# Designing a minibinder for a Roadblock/LAMTOR2 domain

How can a small protein cover an oily surface while also satisfying the polar groups around it? The Roadblock/LAMTOR2 domain-containing protein from a Planctomycetota bacterium poses this problem, with helices rich in leucine and methionine, scattered charges, and a strand whose backbone needs hydrogen-bond partners.

Target sequence: MDEILVQLNRVRGVGGSLLCSADGLPIATALREGADESRLAAAVASLVESASRMASMLQLGSVASTAATSDTGSILLLAAGNAYLVIVADPAANLALLQLEAKPFVERIAQRLSL

Starting design: MLSREELLELFAEEARRAFQIALEVYAEFTGSDPVDIDFELVITVADPSPDLASFLSTFDSGTPSSTVRFVSEAEFEAELERSRRLH

All structures and binding effects here are computational estimates that experiments would have to confirm.

The 87-residue binder lays its first helix along a target helix, pairs its first strand with a target strand, and rests its second helix near target L95 to K103. Each trial makes substitutions in the current lead, which begins as the starting design.

## The second helix

Trial 1: What do L80G and S83A do in the binder's second helix?

Result: Predicted affinity rises, and both substitutions enter the current lead. L80 packs on target A96, whereas G80 only grazes that area. A83 packs on target L97, where S83 merely brushes N94 and A96. Less bulk and polarity may let the helix settle against this nonpolar patch, though neither substitution is tested alone.

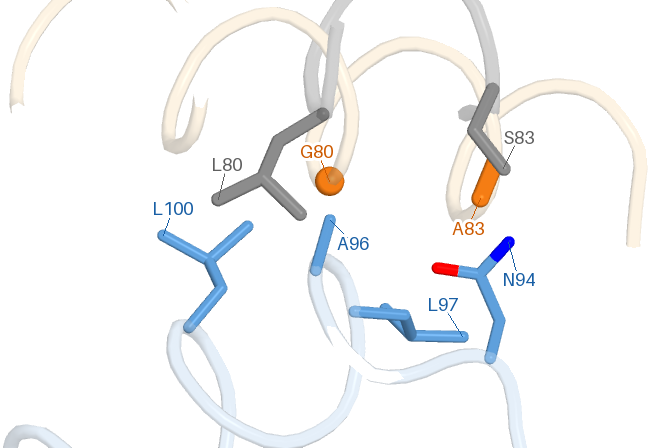
L80G and S83A near target N94, A96, L97 and L100, with old side chains gray, new ones orange and target residues blue. In every panel, a dashed line is a polar contact in that particular model; some don't hold up in repeat predictions, and the text doesn't count them.

## The first helix and the loops

Trial 2: What happens with Y26K in the first helix and L52F in a loop?

Result: Predicted affinity falls. K26 keeps the tyrosine's hydrogen bond to the target T72 backbone and its contact with V88, but gives up packing on T72, G73 and I75. F52 meets target L60 just as leucine does. A flexible, charged chain probably covers this patch less well than a ring.

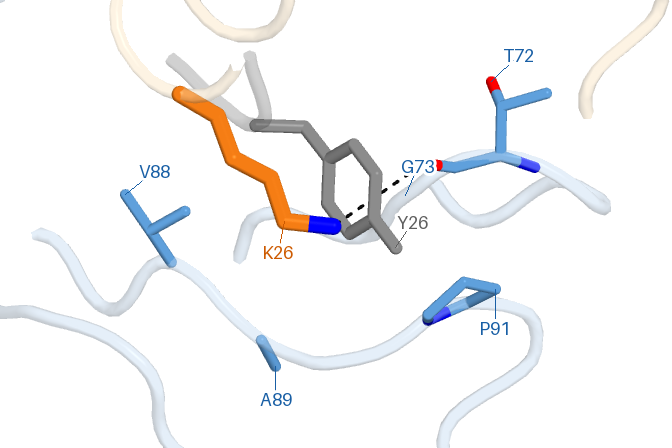
Y26K beside target T72, G73 and V88, with the old binder laid onto the new pose.

Trial 3: How do E14D and A27Q, both in the first helix, fare?

Result: The predicted effect is negative. E14 hydrogen-bonds to target S50, forms a salt bridge with R53 and packs on M54 and M57. The shorter D14 holds only S50, and the binder shifts. Q27 adds a hydrogen bond to the target T72 backbone, which apparently cannot make up for the lost reach.

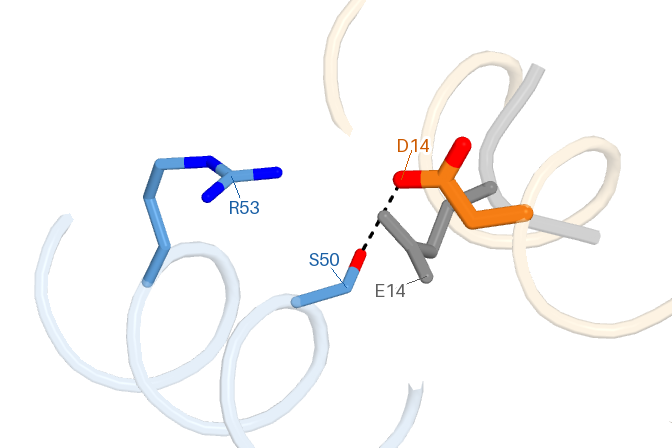
E14D beside target S50 and R53, with the old binder laid onto the new pose.

## The helix ends and the paired strand

Trial 4: What follows from L7I in the first helix and R84H in the second?

Result: Predicted affinity is about unchanged, so the current lead stays. I7 largely withdraws from target M57 and L58, while binder L10 picks up M57, perhaps compensating. H84 keeps arginine's contact with target L97 but loses L100.

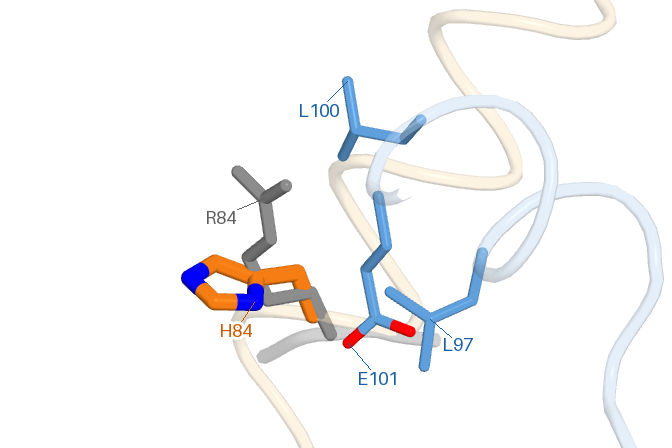
R84H near target L97, L100 and E101.

Trial 5: What about L41D in the first strand, with E81K in the second helix?

Result: Predicted affinity falls sharply. D41 trades leucine's packing on target A68 for a backbone hydrogen bond with T69, and the binder shifts. K81 packs on target L100 as glutamate does. The likelier cause is a charge at a nonpolar position, where giving up water is costly.

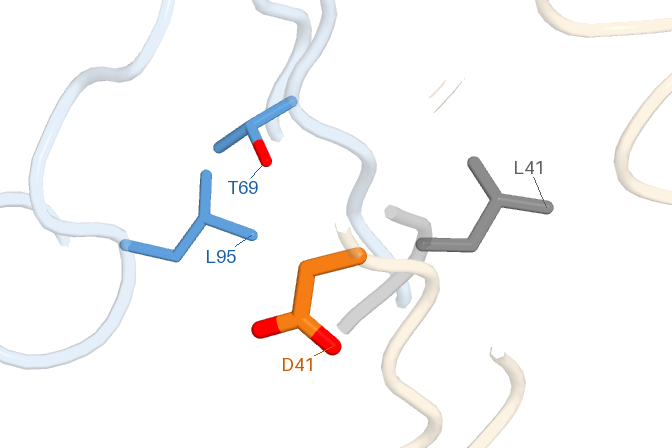
L41D with target T69 and L95, the old binder laid onto the new pose.

Trial 6: How does the second helix respond to F76W and R84N?

Result: The predicted effect is roughly neutral, and neither is kept. W76 preserves packing on target L95 and A96 and hydrogen-bonds to Q99, which phenylalanine simply packs against. N84 retains target L97 but not L100, suggesting again that the long arginine is not essential.

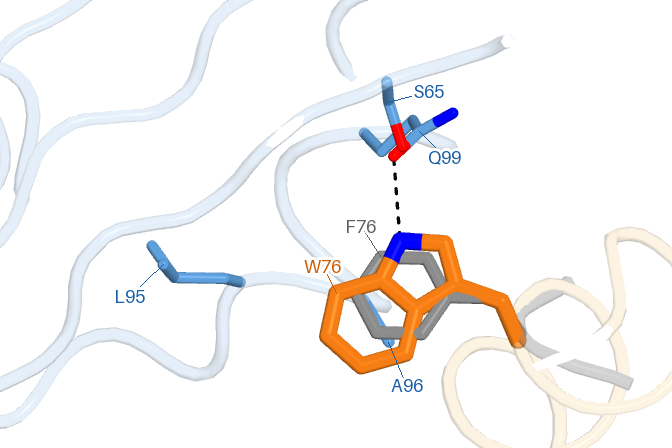
F76W among target S65, L95, A96 and Q99.

Trial 7: What comes of F39E, just before the first strand, and A46T within it?

Result: Predicted affinity decreases. F39 lies across target A68, T69 and S70. E39 loses that packing and, although it gains a backbone hydrogen bond with T69, sits near the negative target D71, which probably repels it. T46 keeps the backbone pairing with target S62 and adds contact with A64.

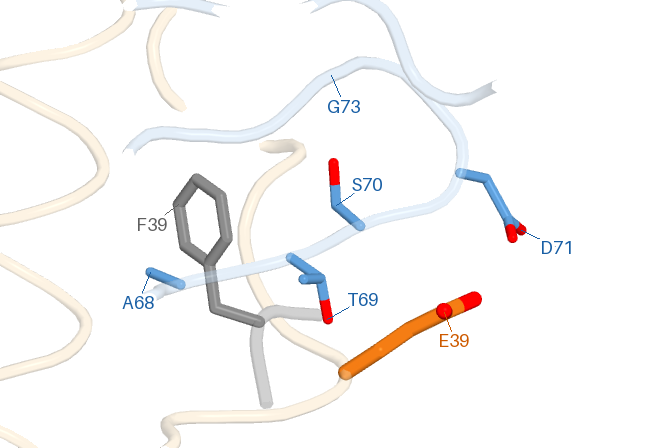
F39E beside target A68, T69, S70 and D71.

Trial 8: What do I43Y and V45Y do to the first strand?

Result: The predicted effect is negative. Y43 keeps target A51 and exchanges V63 for M54 and T66, while Y45 moves from target G61 to L60. Binder A46 loses its backbone pairing with target S62, so the rings may be too bulky for the strands to stay in register.

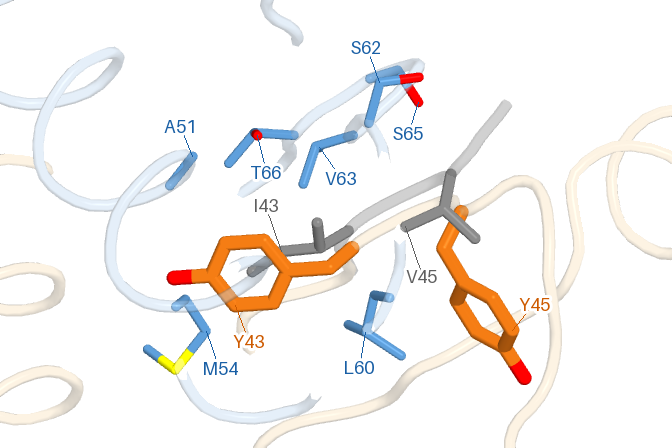
I43Y and V45Y among target A51, M54, L60, S62, V63 and T66.

## The first helix and the strand together

Trial 9: What is the effect of I21L in the first helix and E40D in the first strand?

Result: Predicted affinity increases, and both join the current lead. L21 keeps target S46 and L47 but releases A43. D40 retains the backbone pairing with target T69 while losing its packing there. Binder I37 now meets target T72, and binder T44 gains a hydrogen bond to the target S65 backbone. Leucine's preference for helices may help, but these small contact changes do not clearly explain the gain.

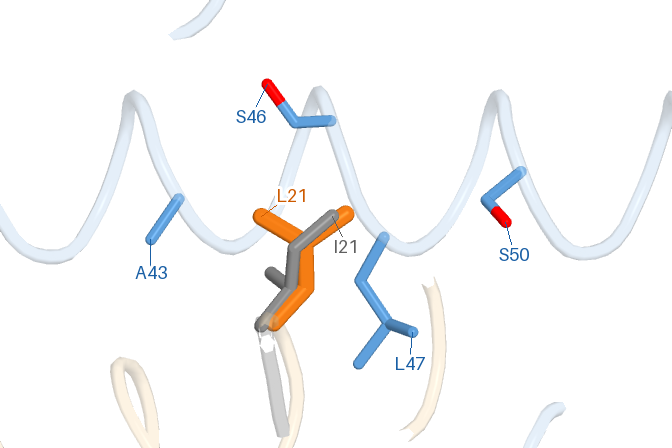
I21L beside target A43, S46, L47 and S50.

Trial 10: How do Y26W in the first helix and F39L in the following loop perform?

Result: Predicted affinity falls. W26 keeps target V88 and reaches L31, but loses G73, I75 and T72, including the hydrogen bond. L39 only skims the target A68 to S70 stretch that phenylalanine covers. The binder shifts, and either loss could be responsible.

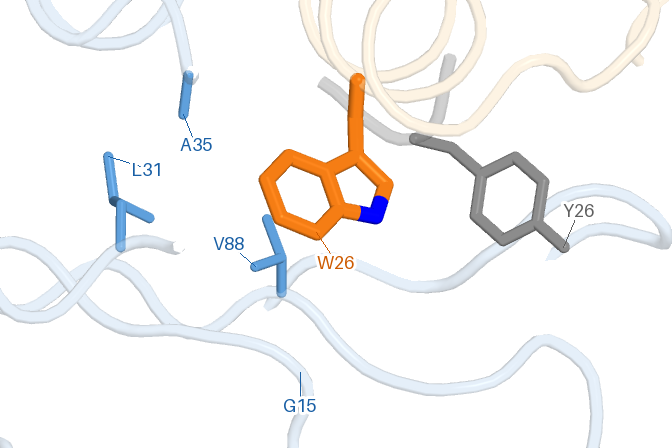
Y26W near target L31, A35 and V88, with the old binder laid onto the new pose.

Trial 11: What happens when E14D is paired with V45I in the first strand?

Result: The predicted effect is negative. This time D14 keeps the salt bridge to target R53 along with a hydrogen bond to S50, yet loses packing on R53, M54 and M57. I45 moves from target L60 and G61 to V63 as the pose changes. Charge alone seems insufficient at position 14.

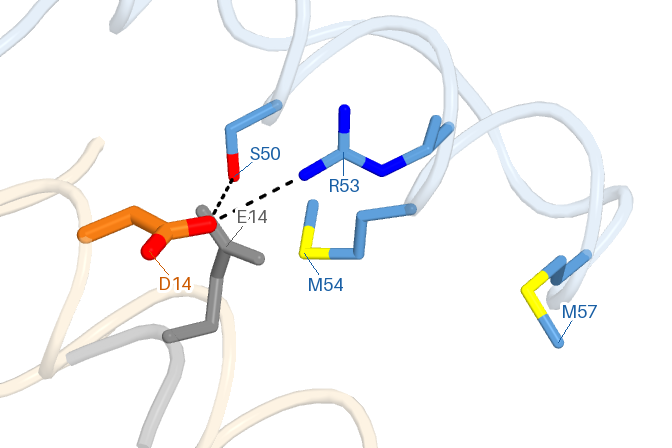
E14D beside target S50, R53, M54 and M57.

Trial 12: And when E14D is combined with Y26W?

Result: Predicted affinity decreases. D14 again holds only target S50, and W26 again trades target T72, G73 and I75 for L31. The binder shifts, and its F11 loses target M57 and L58. Both substitutions plausibly loosen the first helix, though their shares cannot be separated.

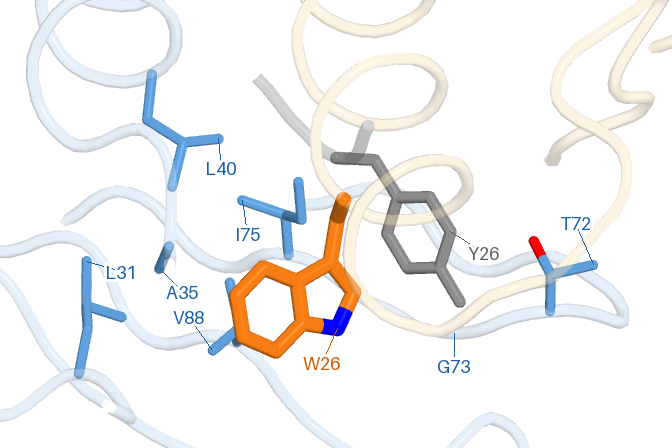
Y26W among target L31, T72, G73, I75 and V88.

Trial 13: What do E14M and, in the second strand, F55Y bring?

Result: Predicted affinity falls. M14 preserves packing on target R53, M54 and M57 but forfeits the salt bridge and the hydrogen bonds to S50. Y55 meets target L58 much as phenylalanine does. Taken with the aspartate trials, this suggests that position 14 needs both length and a carboxylate.

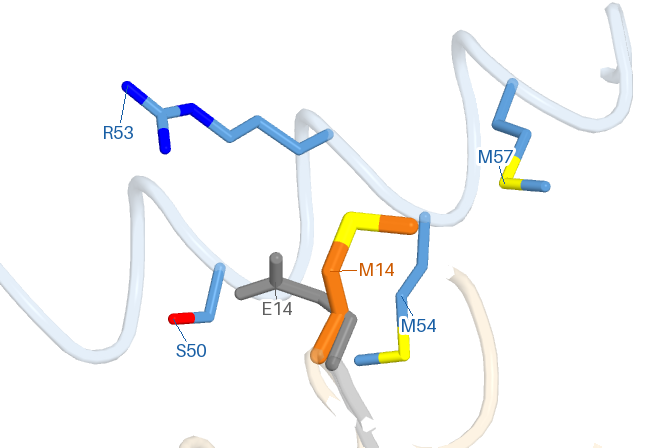
E14M beside target S50, R53, M54 and M57.

## The middle of the first helix and neighboring contacts

Trial 14: What comes of the adjacent substitutions R17K and A18L?

Result: The predicted effect is strongly negative. R17 lies near the like charge of target R53, while K17 makes no lasting contact. L18 packs on target L47, which alanine hardly reaches, but binder F11 loses target M57 and binder Y26 loses target I75. The larger residue may wedge the helices apart.

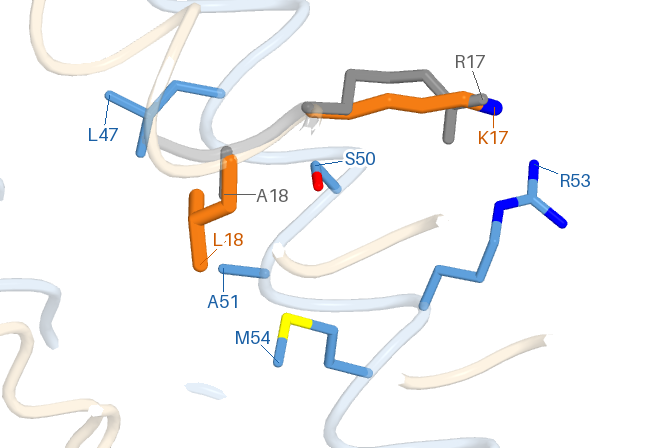
A18L and R17K near target L47, S50, R53 and M54.

Trial 15: How do A46K in the first strand and F55L in the second fare?

Result: Predicted affinity decreases greatly. K46 keeps the backbone pairing with target S62, but L55 loses phenylalanine's contact with target L58. The binder shifts, and its E14 loses part of its hold on target S50 and R53. Losing the ring may unsettle this region, although the local contacts hardly explain so large a drop.

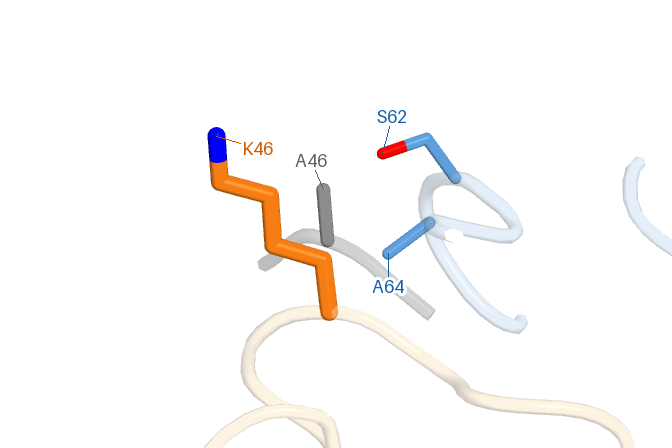
A46K beside target S62 and A64.

Trial 16: What follows from A22V in the first helix and G80A in the second?

Result: Predicted affinity falls steeply. V22 packs on target A43 and V44, whereas A22 only brushes L47, A68 and I75. A80 presses on target A96, L97 and L100, which glycine grazes. Despite these added contacts, the binder shifts and its F11 loses target M57, suggesting too little room at one or both positions.

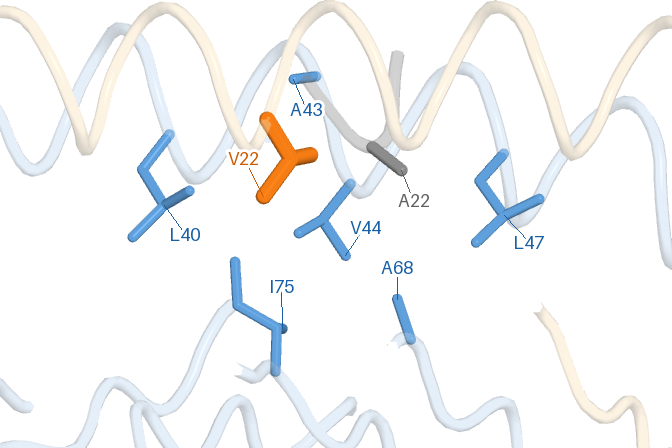
A22V among target A43, V44, L47, A68 and I75.

## The whole interface

The best design comes from trial 9 and carries I21L, E40D, L80G and S83A. Its predicted affinity is far higher than that of the starting design, and its interface is modelled with confidence.

Final design: MLSREELLELFAEEARRAFQLALEVYAEFTGSDPVDIDFDLVITVADPSPDLASFLSTFDSGTPSSTVRFVSEAEFEAEGERARRLH

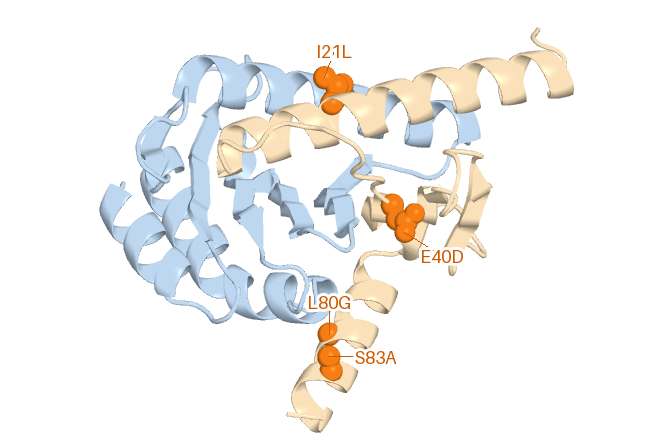
The final complex, with the target pale blue, the binder pale orange and side chains that differ from the start as orange spheres.

## What this target wants

The predictions favor a first helix with nonpolar side chains at binder F11, L21, V25 and F29, covering the target from M54 and L58 across to L40 and V88. They favor glutamate at 14, reaching target S50, R53 and the methionines, and tyrosine at 26, combining packing with a hydrogen bond to target T72.

They also favor unbroken backbone pairing from binder 40 to 46, with nonpolar residues of moderate size at 41, 43 and 45, and phenylalanine at 39 and 55. Small residues appear to suit 18, 22, 80 and 83, while 76 accepts either ring tried and 84 tolerates shorter side chains.

The predictions argue against acidic residues at 39 or 41, large rings at 43 and 45, and extra bulk where helices lie close. Because substitutions come in pairs, these preferences remain inferences for any single position.